Substitutions in a minibinder against a Vibrio vulnificus DUF6795 protein

The surface covered by this binder is a group of strands and adjoining loops, bearing aromatic, aliphatic and charged side chains, on a DUF6795 domain-containing protein from Vibrio vulnificus. The binder, 69 residues long, meets it with helix 1, helix 3 and an N-terminal loop.

Target sequence: MNKYVLSPEISGHLTLDGKILENKEIYLECGFLKYRYNDETKTDLNGYFHFDPMIHSQWLKKSPLNQSYSYIGIYIIIEKEKIYLWESLFGYNQPFDFIVNNLKNLNCDLSTSEYLYYFKNTIVPNGVDLMLLSRCDIKGYKRREKYESI

Starting binder: QKFQYEEILEIALELLEQTGGGSKKRTIAEIKDILKEGPDDFEVAERLFDIARKLVREINEVLEEEEEQ

Predicted starting complex, target first:
């Protein structure tokens, strides 16, 4: 049986302009194609939230052409609009260390602009930098740039 | 790493065609042409990430809706 980690454990803290947001619903969307999952949680009295890992198990190993691609979107809803805390899209059988390390201790403030965070590609020599989009305090990046929507 | 985004975009386009979304083919072809021009171009990589991310979101939503019906 083969296990594919679509989303690692996620733990974080949510504020708006430095003020704790308690009892706020947070949503997780992860996966791609046949392996799509949604989850939901709420911040506690101190603004902390948590998601369990999302793991897919199957008997047959995926081919290289059907390699597991995992989108991870973490968002809240304000006035019927999705506000994303984190968005990433990678093809992997298990998450990169920078994904795991950042998702286990997120600090997110809704008043913060979104930034593109770039990480050195340690998997493919001279590969294109790896990217993720977040309003949260991200660590271990090579550089970042303020995101301006198209 | 180009193959990562290119392959996912091709798969997504094929699935959108099967579900009635053929308009994305030109976008994918444009992305492939951009990848040929400059693999180290930072702005190209950003744009590809933005397009691929949004397209995967659309595919996930379309497929989820079909399963609920």
């Amino acid at each position: 049986m083969n296990k594919y980690v679509l989303s690692p454990e996620i733990s974080g803290h949510l504020t708006l302009d430095g003020k704790i947001l308690e009892n706020k619903e947070i949503y997780l969307e992860c996966g791609f194609l046949k392996y799509r999952y949604n989850d939901e949680t709420k911040t506690d009295l101190n603004g902390y939230f948590h998601f369990d890992p999302m793991i897919h198990s199957q008997w047959l190993k995926k081919s290289p052409l059907n390699q597991s691609y995992s989108y991870i979107g973490i968002y809240i809803i304000i006035e019927k609009e999705k506000i994303y805390l984190w968005e990433s899209l990678f093809g992997y059988n298990q998450p990169f260390d920078f994904i795991v390390n950042n998702l286990k201790n997120l600090n997110c403030d809704l008043s913060t602009s979104e930034y593109l965070y770039y990480f050195k590609n340690t998997i493919v020599p001279n590969g294109v930098d790896l990217m993720l989009l977040s309003r949260c305090d991200i660590k271990g990046y090579k550089r970042r740039e303020k995101y301006e929507s198209i | 790493q180009k193959f990562q985004y290119e392959e996912i975009l091709e798969i997504a386009l094929e699935l959108l065609e099967q579900t009635g979304g053929g308009s994305k083919k030109r976008t994918i072809a444009e992305i492939k042409d951009i990848l040929k021009e400059g693999p180290d171009d930072f702005e190209v990589a950003e744009r590809l990430f933005d397009i691929a991310r949004k397209l995967v979101r659309e595919i996930n939503e379309v497929l989820e809706e079909e399963e609920e019906q």

Every structure described here, and every gain, loss or lack of change, is a computational estimate and not a measurement. Each candidate is made from the baseline, the best design up to that point, and compared with it. Substitutions are always in the binder, and target residues are labelled as such.

1. The substitutions F42->I, F49->L and L63->F give a large predicted loss. In the baseline, F42 rests on target Y118 and R143, F49 on target L116, M131 and L132, and L63 on target L33 and R36. The candidate cannot be placed reliably on the target, so its new contacts are unknown, and any of the substitutions could be responsible.

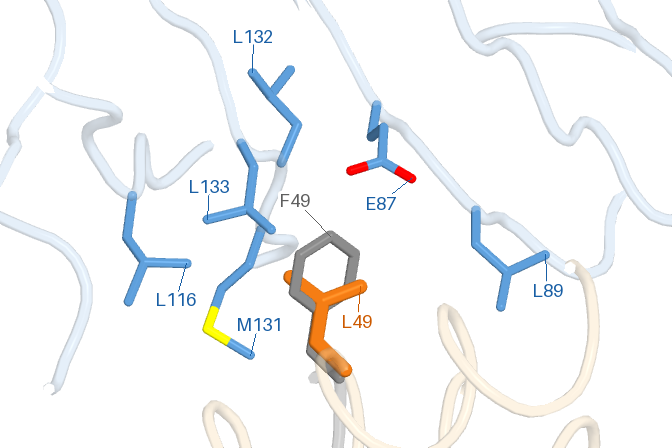
F49->L beside target L116, M131 and L132, with the old side chain gray, the new one orange and target residues blue. These views use one predicted model apiece and draw its polar contacts as dashes; the discussion ignores those that don't recur across predictions.

2. With Q1->V, E7->H, A45->M and F49->L, predicted affinity falls sharply. Q1 and A45 only graze the target in the baseline, whereas E7 hydrogen-bonds to target Y69. Again no dependable complex emerges. The shared F49->L raises the possibility that leucine is too small to replace the ring in its hydrophobic site.

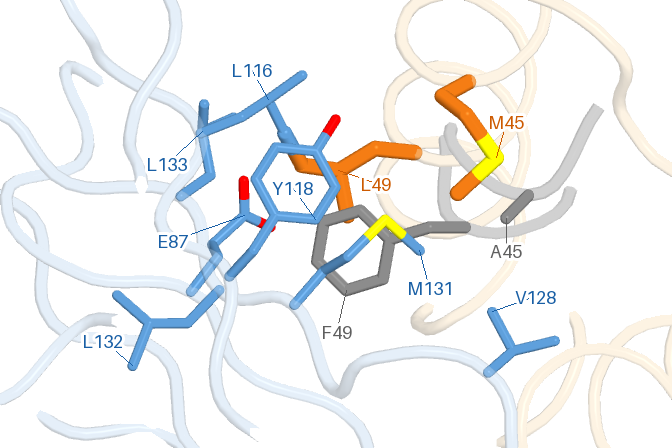
F49->L and A45->M near target L116, V128, M131 and L132.

3. Combining A12->V, A45->P, F49->M and R57->S makes a much poorer predicted binder, with an uncertain binding mode. A12 has no stable target contact to lose, but the others carry risks. Proline can disrupt helix 3, methionine replaces a rigid ring with a flexible chain, and serine cannot reproduce the salt bridge from R57 to target E87.

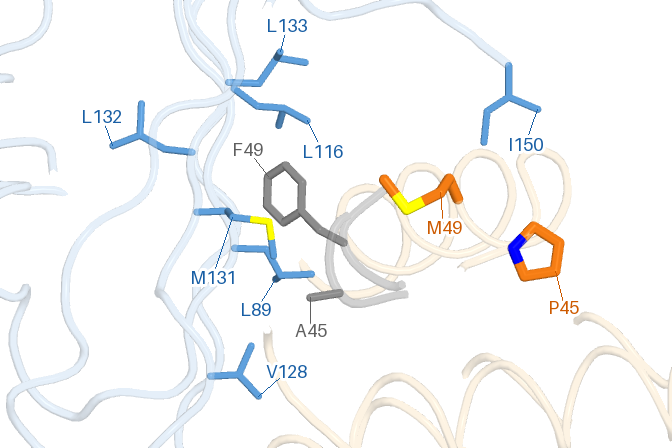
F49->M and A45->P, overlaid on the baseline pose, near target L116, V128 and M131.

4. The set E46->V, F49->W and R57->A is predicted to be strongly deleterious. Valine cannot keep the hydrogen bond from E46 to target Y118, nor alanine the salt bridge to target E87, and tryptophan may be too bulky at position 49. These remain conjectures, since the model finds no convincing placement.

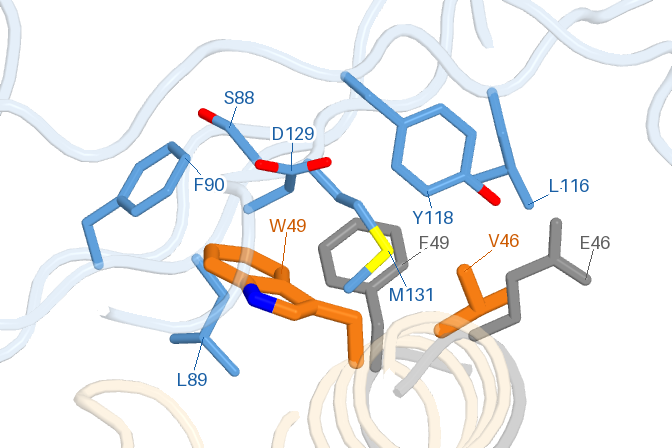
F49->W and E46->V, overlaid on the baseline pose, near target L116, Y118 and M131.

5. F49->Y, V56->I, R57->I and N60->R together bring a large predicted loss. All lie on helix 3, where baseline V56 touches target F32, Y71 and L89, and N60 hydrogen-bonds to the backbone of target G31. Tyrosine adds only a hydroxyl at position 49, though that may be costly among nonpolar neighbours. The binder's position is again unresolved.

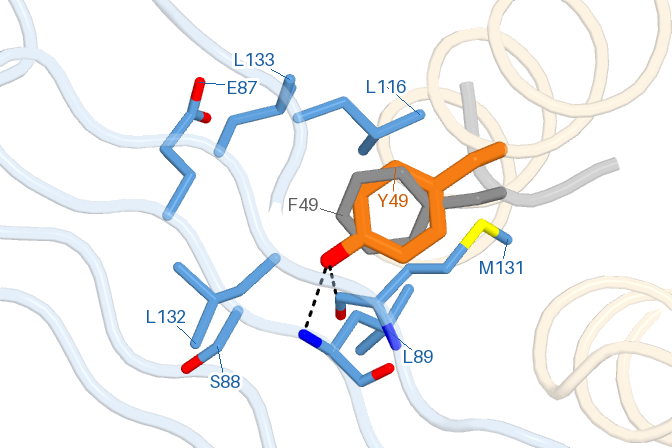
F49->Y among target L89, L116, M131, L132 and L133.

6. F42->Q alone is predicted to be beneficial. The phenylalanine lay against target Y118 and R143. Glutamine keeps the Y118 contact and hydrogen-bonds to the backbone of target D129, which suggests that this loop suits a polar partner. Nearby, A45 now touches target V128 and F49 reaches target L89. This candidate becomes the baseline.

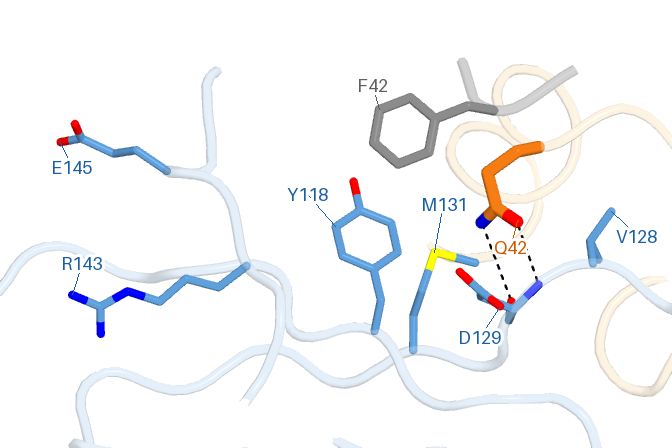
F42->Q with target Y118, D129 and R143.

7. Predicted affinity falls with Q4->Y, I8->L, I51->A and E64->L. Y4 spreads over target Y69 and the L89 to G91 loop, and L8 keeps the partners of I8. However, A51 loses contact with target I150, L64 loses the hydrogen bond to target N38, and N60 no longer bonds to the target G31 backbone. These losses may outweigh the added packing.

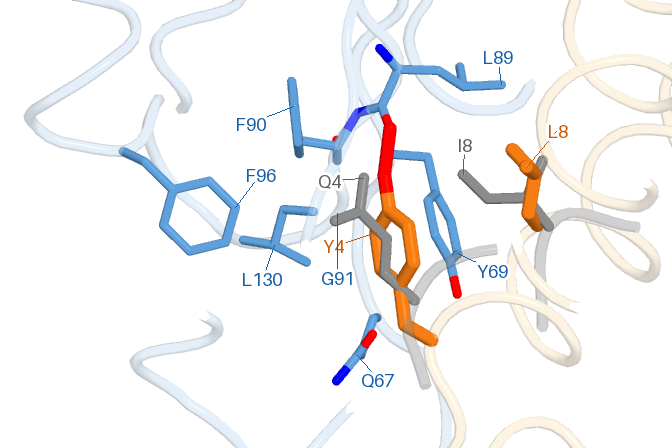
Q4->Y and I8->L near target Y69, L89, F90 and G91.

8. The single substitution E46->F makes a poorer predicted binder. In the baseline, the glutamate lies along target L116 and M131, hydrogen-bonds to target Y118 and forms a salt bridge with target R144. Phenylalanine keeps only the nonpolar contacts with L116 and M131. The position apparently needs a polar tip as well as a hydrocarbon stem.

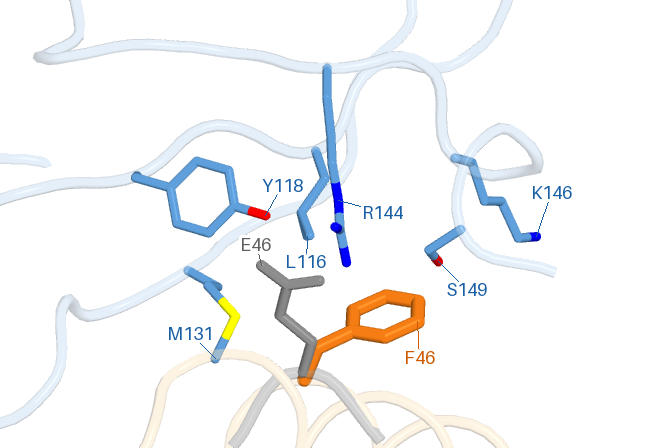
E46->F with target L116, Y118, M131 and R144.

9. R53->I yields a predicted gain. Arginine formed a salt bridge with target E87 but also brought its positive charge close to target K146. Isoleucine keeps contact with target E87 and L133 and adds target Y71, S88 and L89. Closer nonpolar packing and relief of the repulsion seem to be worth more than the salt bridge. I53 joins Q42 in the baseline.

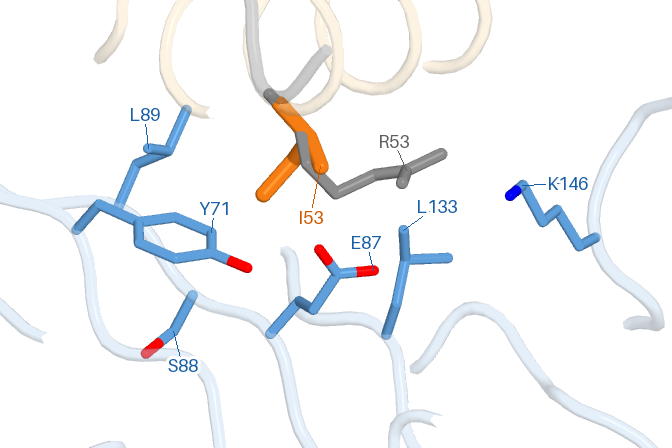
R53->I with target Y71, E87, L89, L133 and K146.

10. Q1->S, F49->Y, R57->Y and N60->I cause a steep fall in predicted affinity, and no trustworthy complex is obtained. Baseline F49 is now surrounded by target L89, L116, M131, L132 and L133, plausibly a poor setting for a hydroxyl. The candidate also removes the charge of R57 and the amide through which N60 can bond to the backbone of target G31 and L33, so the cause is ambiguous.

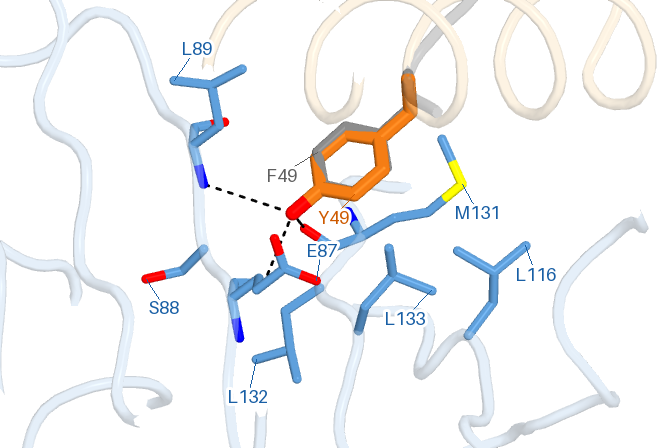
F49->Y beside target L89, L116, M131, L132 and L133.

11. A large predicted loss follows from F3->D, R57->M and E67->D. D3 gives up a marginal contact with target M131. M57 still touches target Y84 but loses target Y71 and the salt bridge to target E87, while the shorter D67 no longer pairs with target R36. The loss of these charge pairs is a likely contributor, although neither is tested separately here.

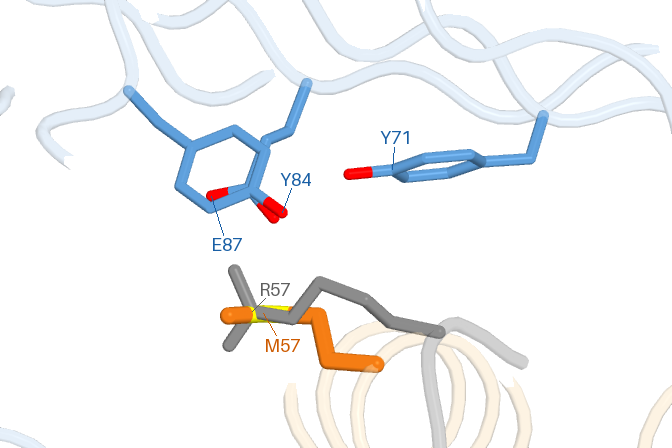
R57->M with target Y71, Y84 and E87.

12. The candidate carrying Q1->F, Q4->S, E7->T and F49->A is a far poorer predicted binder. Shorter side chains replace Q4, which touches target I123 and L130, and E7, which bonds to target Y69. Alanine at position 49 would leave most of the ring's space empty. As with the earlier replacements of F49, the model cannot settle on a bound arrangement.

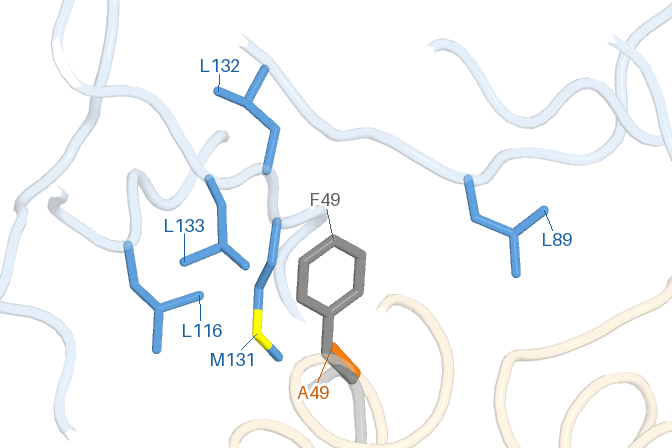
F49->A among target L89, L116, M131, L132 and L133.

13. Together, E7->D, A45->E and A52->S are predicted to be highly deleterious. D7 loses the hydrogen bond to target Y69 and touches target L65 instead. E45 and S52 keep the contacts of the alanines, but place polar groups beside target V128 and L89, respectively. Shorter reach at position 7 and a poor match to these nonpolar residues could both contribute.

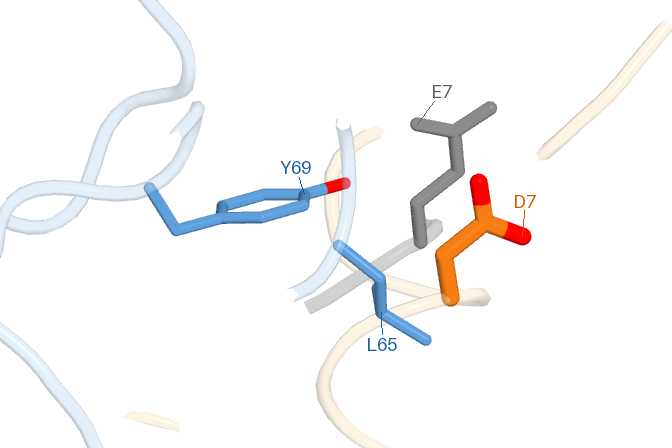
E7->D with target L65 and Y69.

14. R57->H on its own lowers predicted affinity. Histidine stays against target Y84, but it loses target Y71 and exchanges the salt bridge to target E87 for a hydrogen bond. V56 also parts from target L89, and N60 from the target G31 backbone. In this baseline, the length and charge of arginine appear to be useful.

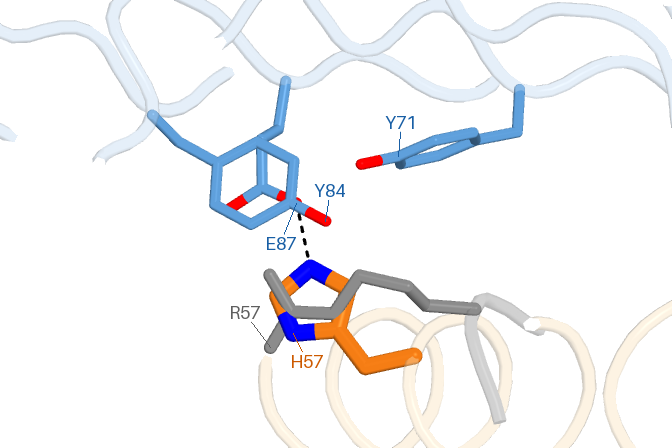
R57->H with target Y71, Y84 and E87.

15. E7->Q, A12->N and L63->A produce a better predicted binder. The binder shifts on the target, and Q7 leaves target Y69 to touch target G91 and hydrogen-bond to target Y92. N12, like A12, has no lasting contact, and A63 keeps target R36 but loses target L33. Elsewhere, E14 meets target Y69 and Q4 bonds to the backbone of target N126. The gain may come from this rearrangement and cannot be assigned to one substitution. All three enter the baseline.

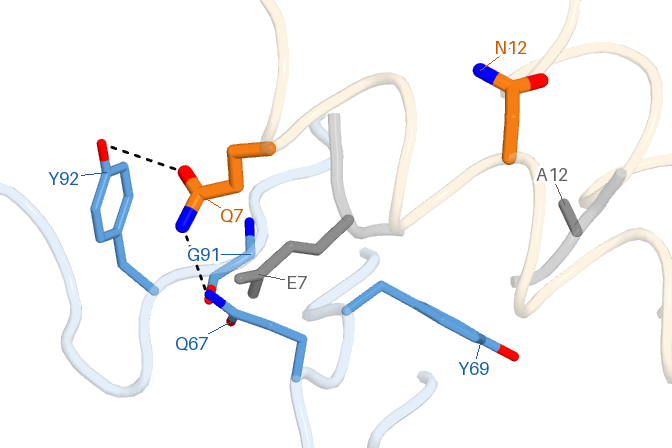
E7->Q and A12->N, with target Y69, G91 and Y92.

16. Predicted affinity drops steeply with Q18->H, E46->K, F49->E and E64->L, and the complex is too uncertain to yield contacts. Q18 is peripheral in the baseline. Lysine at position 46 would repel target R144, glutamate at 49 would put a charge in a hydrophobic site, and leucine at 64 cannot keep the salt bridges to target R36 and K82.

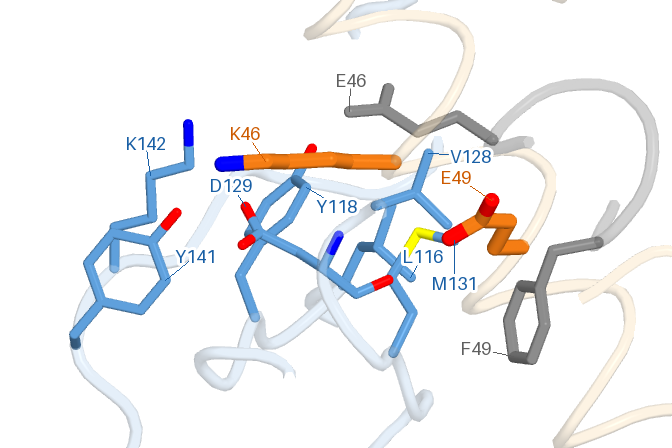
E46->K and F49->E, overlaid on the baseline pose, near target L116, Y118 and M131.

17. Q4->P alone gives a large predicted loss. The hydrogen bond from Q4 to the target N126 backbone disappears, and proline makes no persistent contact. The binder moves, separating Q7 from target G91, I11 from target L89 and E14 from target Y69, though I8 gains contacts. Proline is rigid and cannot donate a hydrogen bond, which may unsettle the N-terminal loop and helix 1 with it.

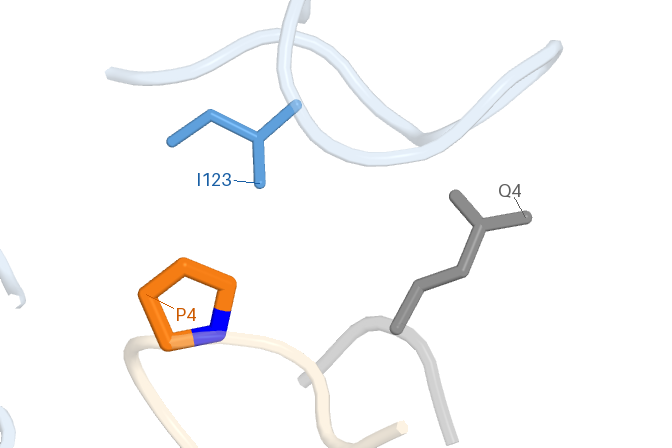
Q4->P near target I123, with the old binder overlaid on the new pose.

18. With E10->D, A45->G, D50->L and R57->H, predicted affinity rises. L50 lies against target Y147, where D50 had no stable partner, while D10 and G45 only brush the target. H57 keeps target Y84 and hydrogen-bonds to target E87, giving up the salt bridges to target E87 and E114 but also a close approach to positively charged target K146. Q4 gains a backbone hydrogen bond with target V128. Since R57->H alone was a predicted loss in candidate 14, either the other substitutions compensate or the changed baseline suits it better. All four are retained.

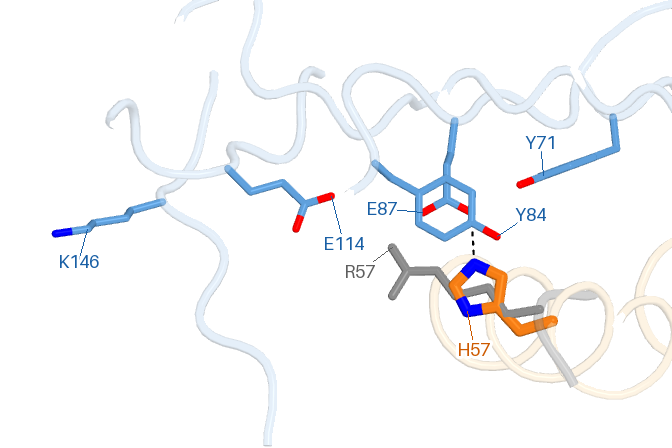
R57->H with target Y84, E87, E114 and K146.

Candidate 18 is the best design overall, a far better predicted binder than the start, with a confidently modelled interface. It carries E7->Q, E10->D, A12->N, F42->Q, A45->G, D50->L, R53->I, R57->H and L63->A.

Final binder: QKFQYEQILDINLELLEQTGGGSKKRTIAEIKDILKEGPDDQEVGERLFLIAIKLVHEINEVAEEEEEQ

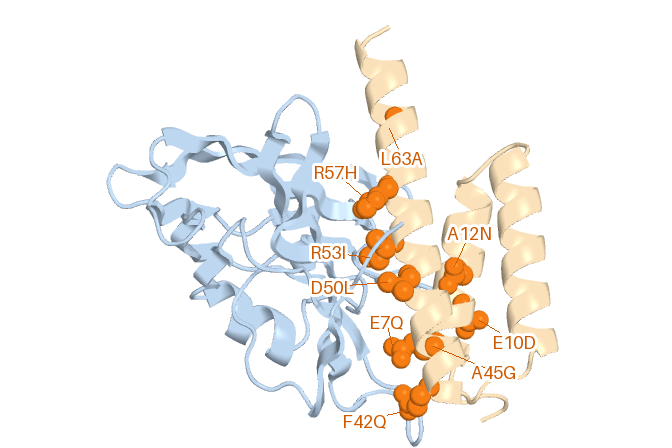
The final complex, with the target pale blue, the binder pale orange and side chains that differ from the start as orange spheres.

For this target, the predictions favor a hydrophobic centre on helix 3. F49 sits among target L89, F90, L116, M131, L132 and L133, flanked by I53, by L50 on target Y147 and by V56 on target Y71. Isoleucine is preferred to arginine at position 53. Phenylalanine is the prudent choice at 49: every candidate replacing it loses a reliable binding mode, although each also has other substitutions.

Around this centre, the predictions favor polar side chains with definite partners: glutamine at 42 for the target D129 backbone, glutamate at 46 for target Y118, and arginine or, depending on context, histidine at 57 for target E87. The final model also pairs N60 with target E29 and R36, E64 with target K82, and E67 with target R36. On the N-terminal segment, Q4 bonds through its backbone to target V128, Q7 now bonds to target N121, and nonpolar I8 and I11 cover target F90.

The clearest things to avoid, each a predicted loss in isolation, are proline at position 4 and phenylalanine in place of E46. Combined substitutions argue more tentatively against shortening the side chains at 7 and 67, removing the charge at 64, or leaving position 57 without a polar partner for target E87.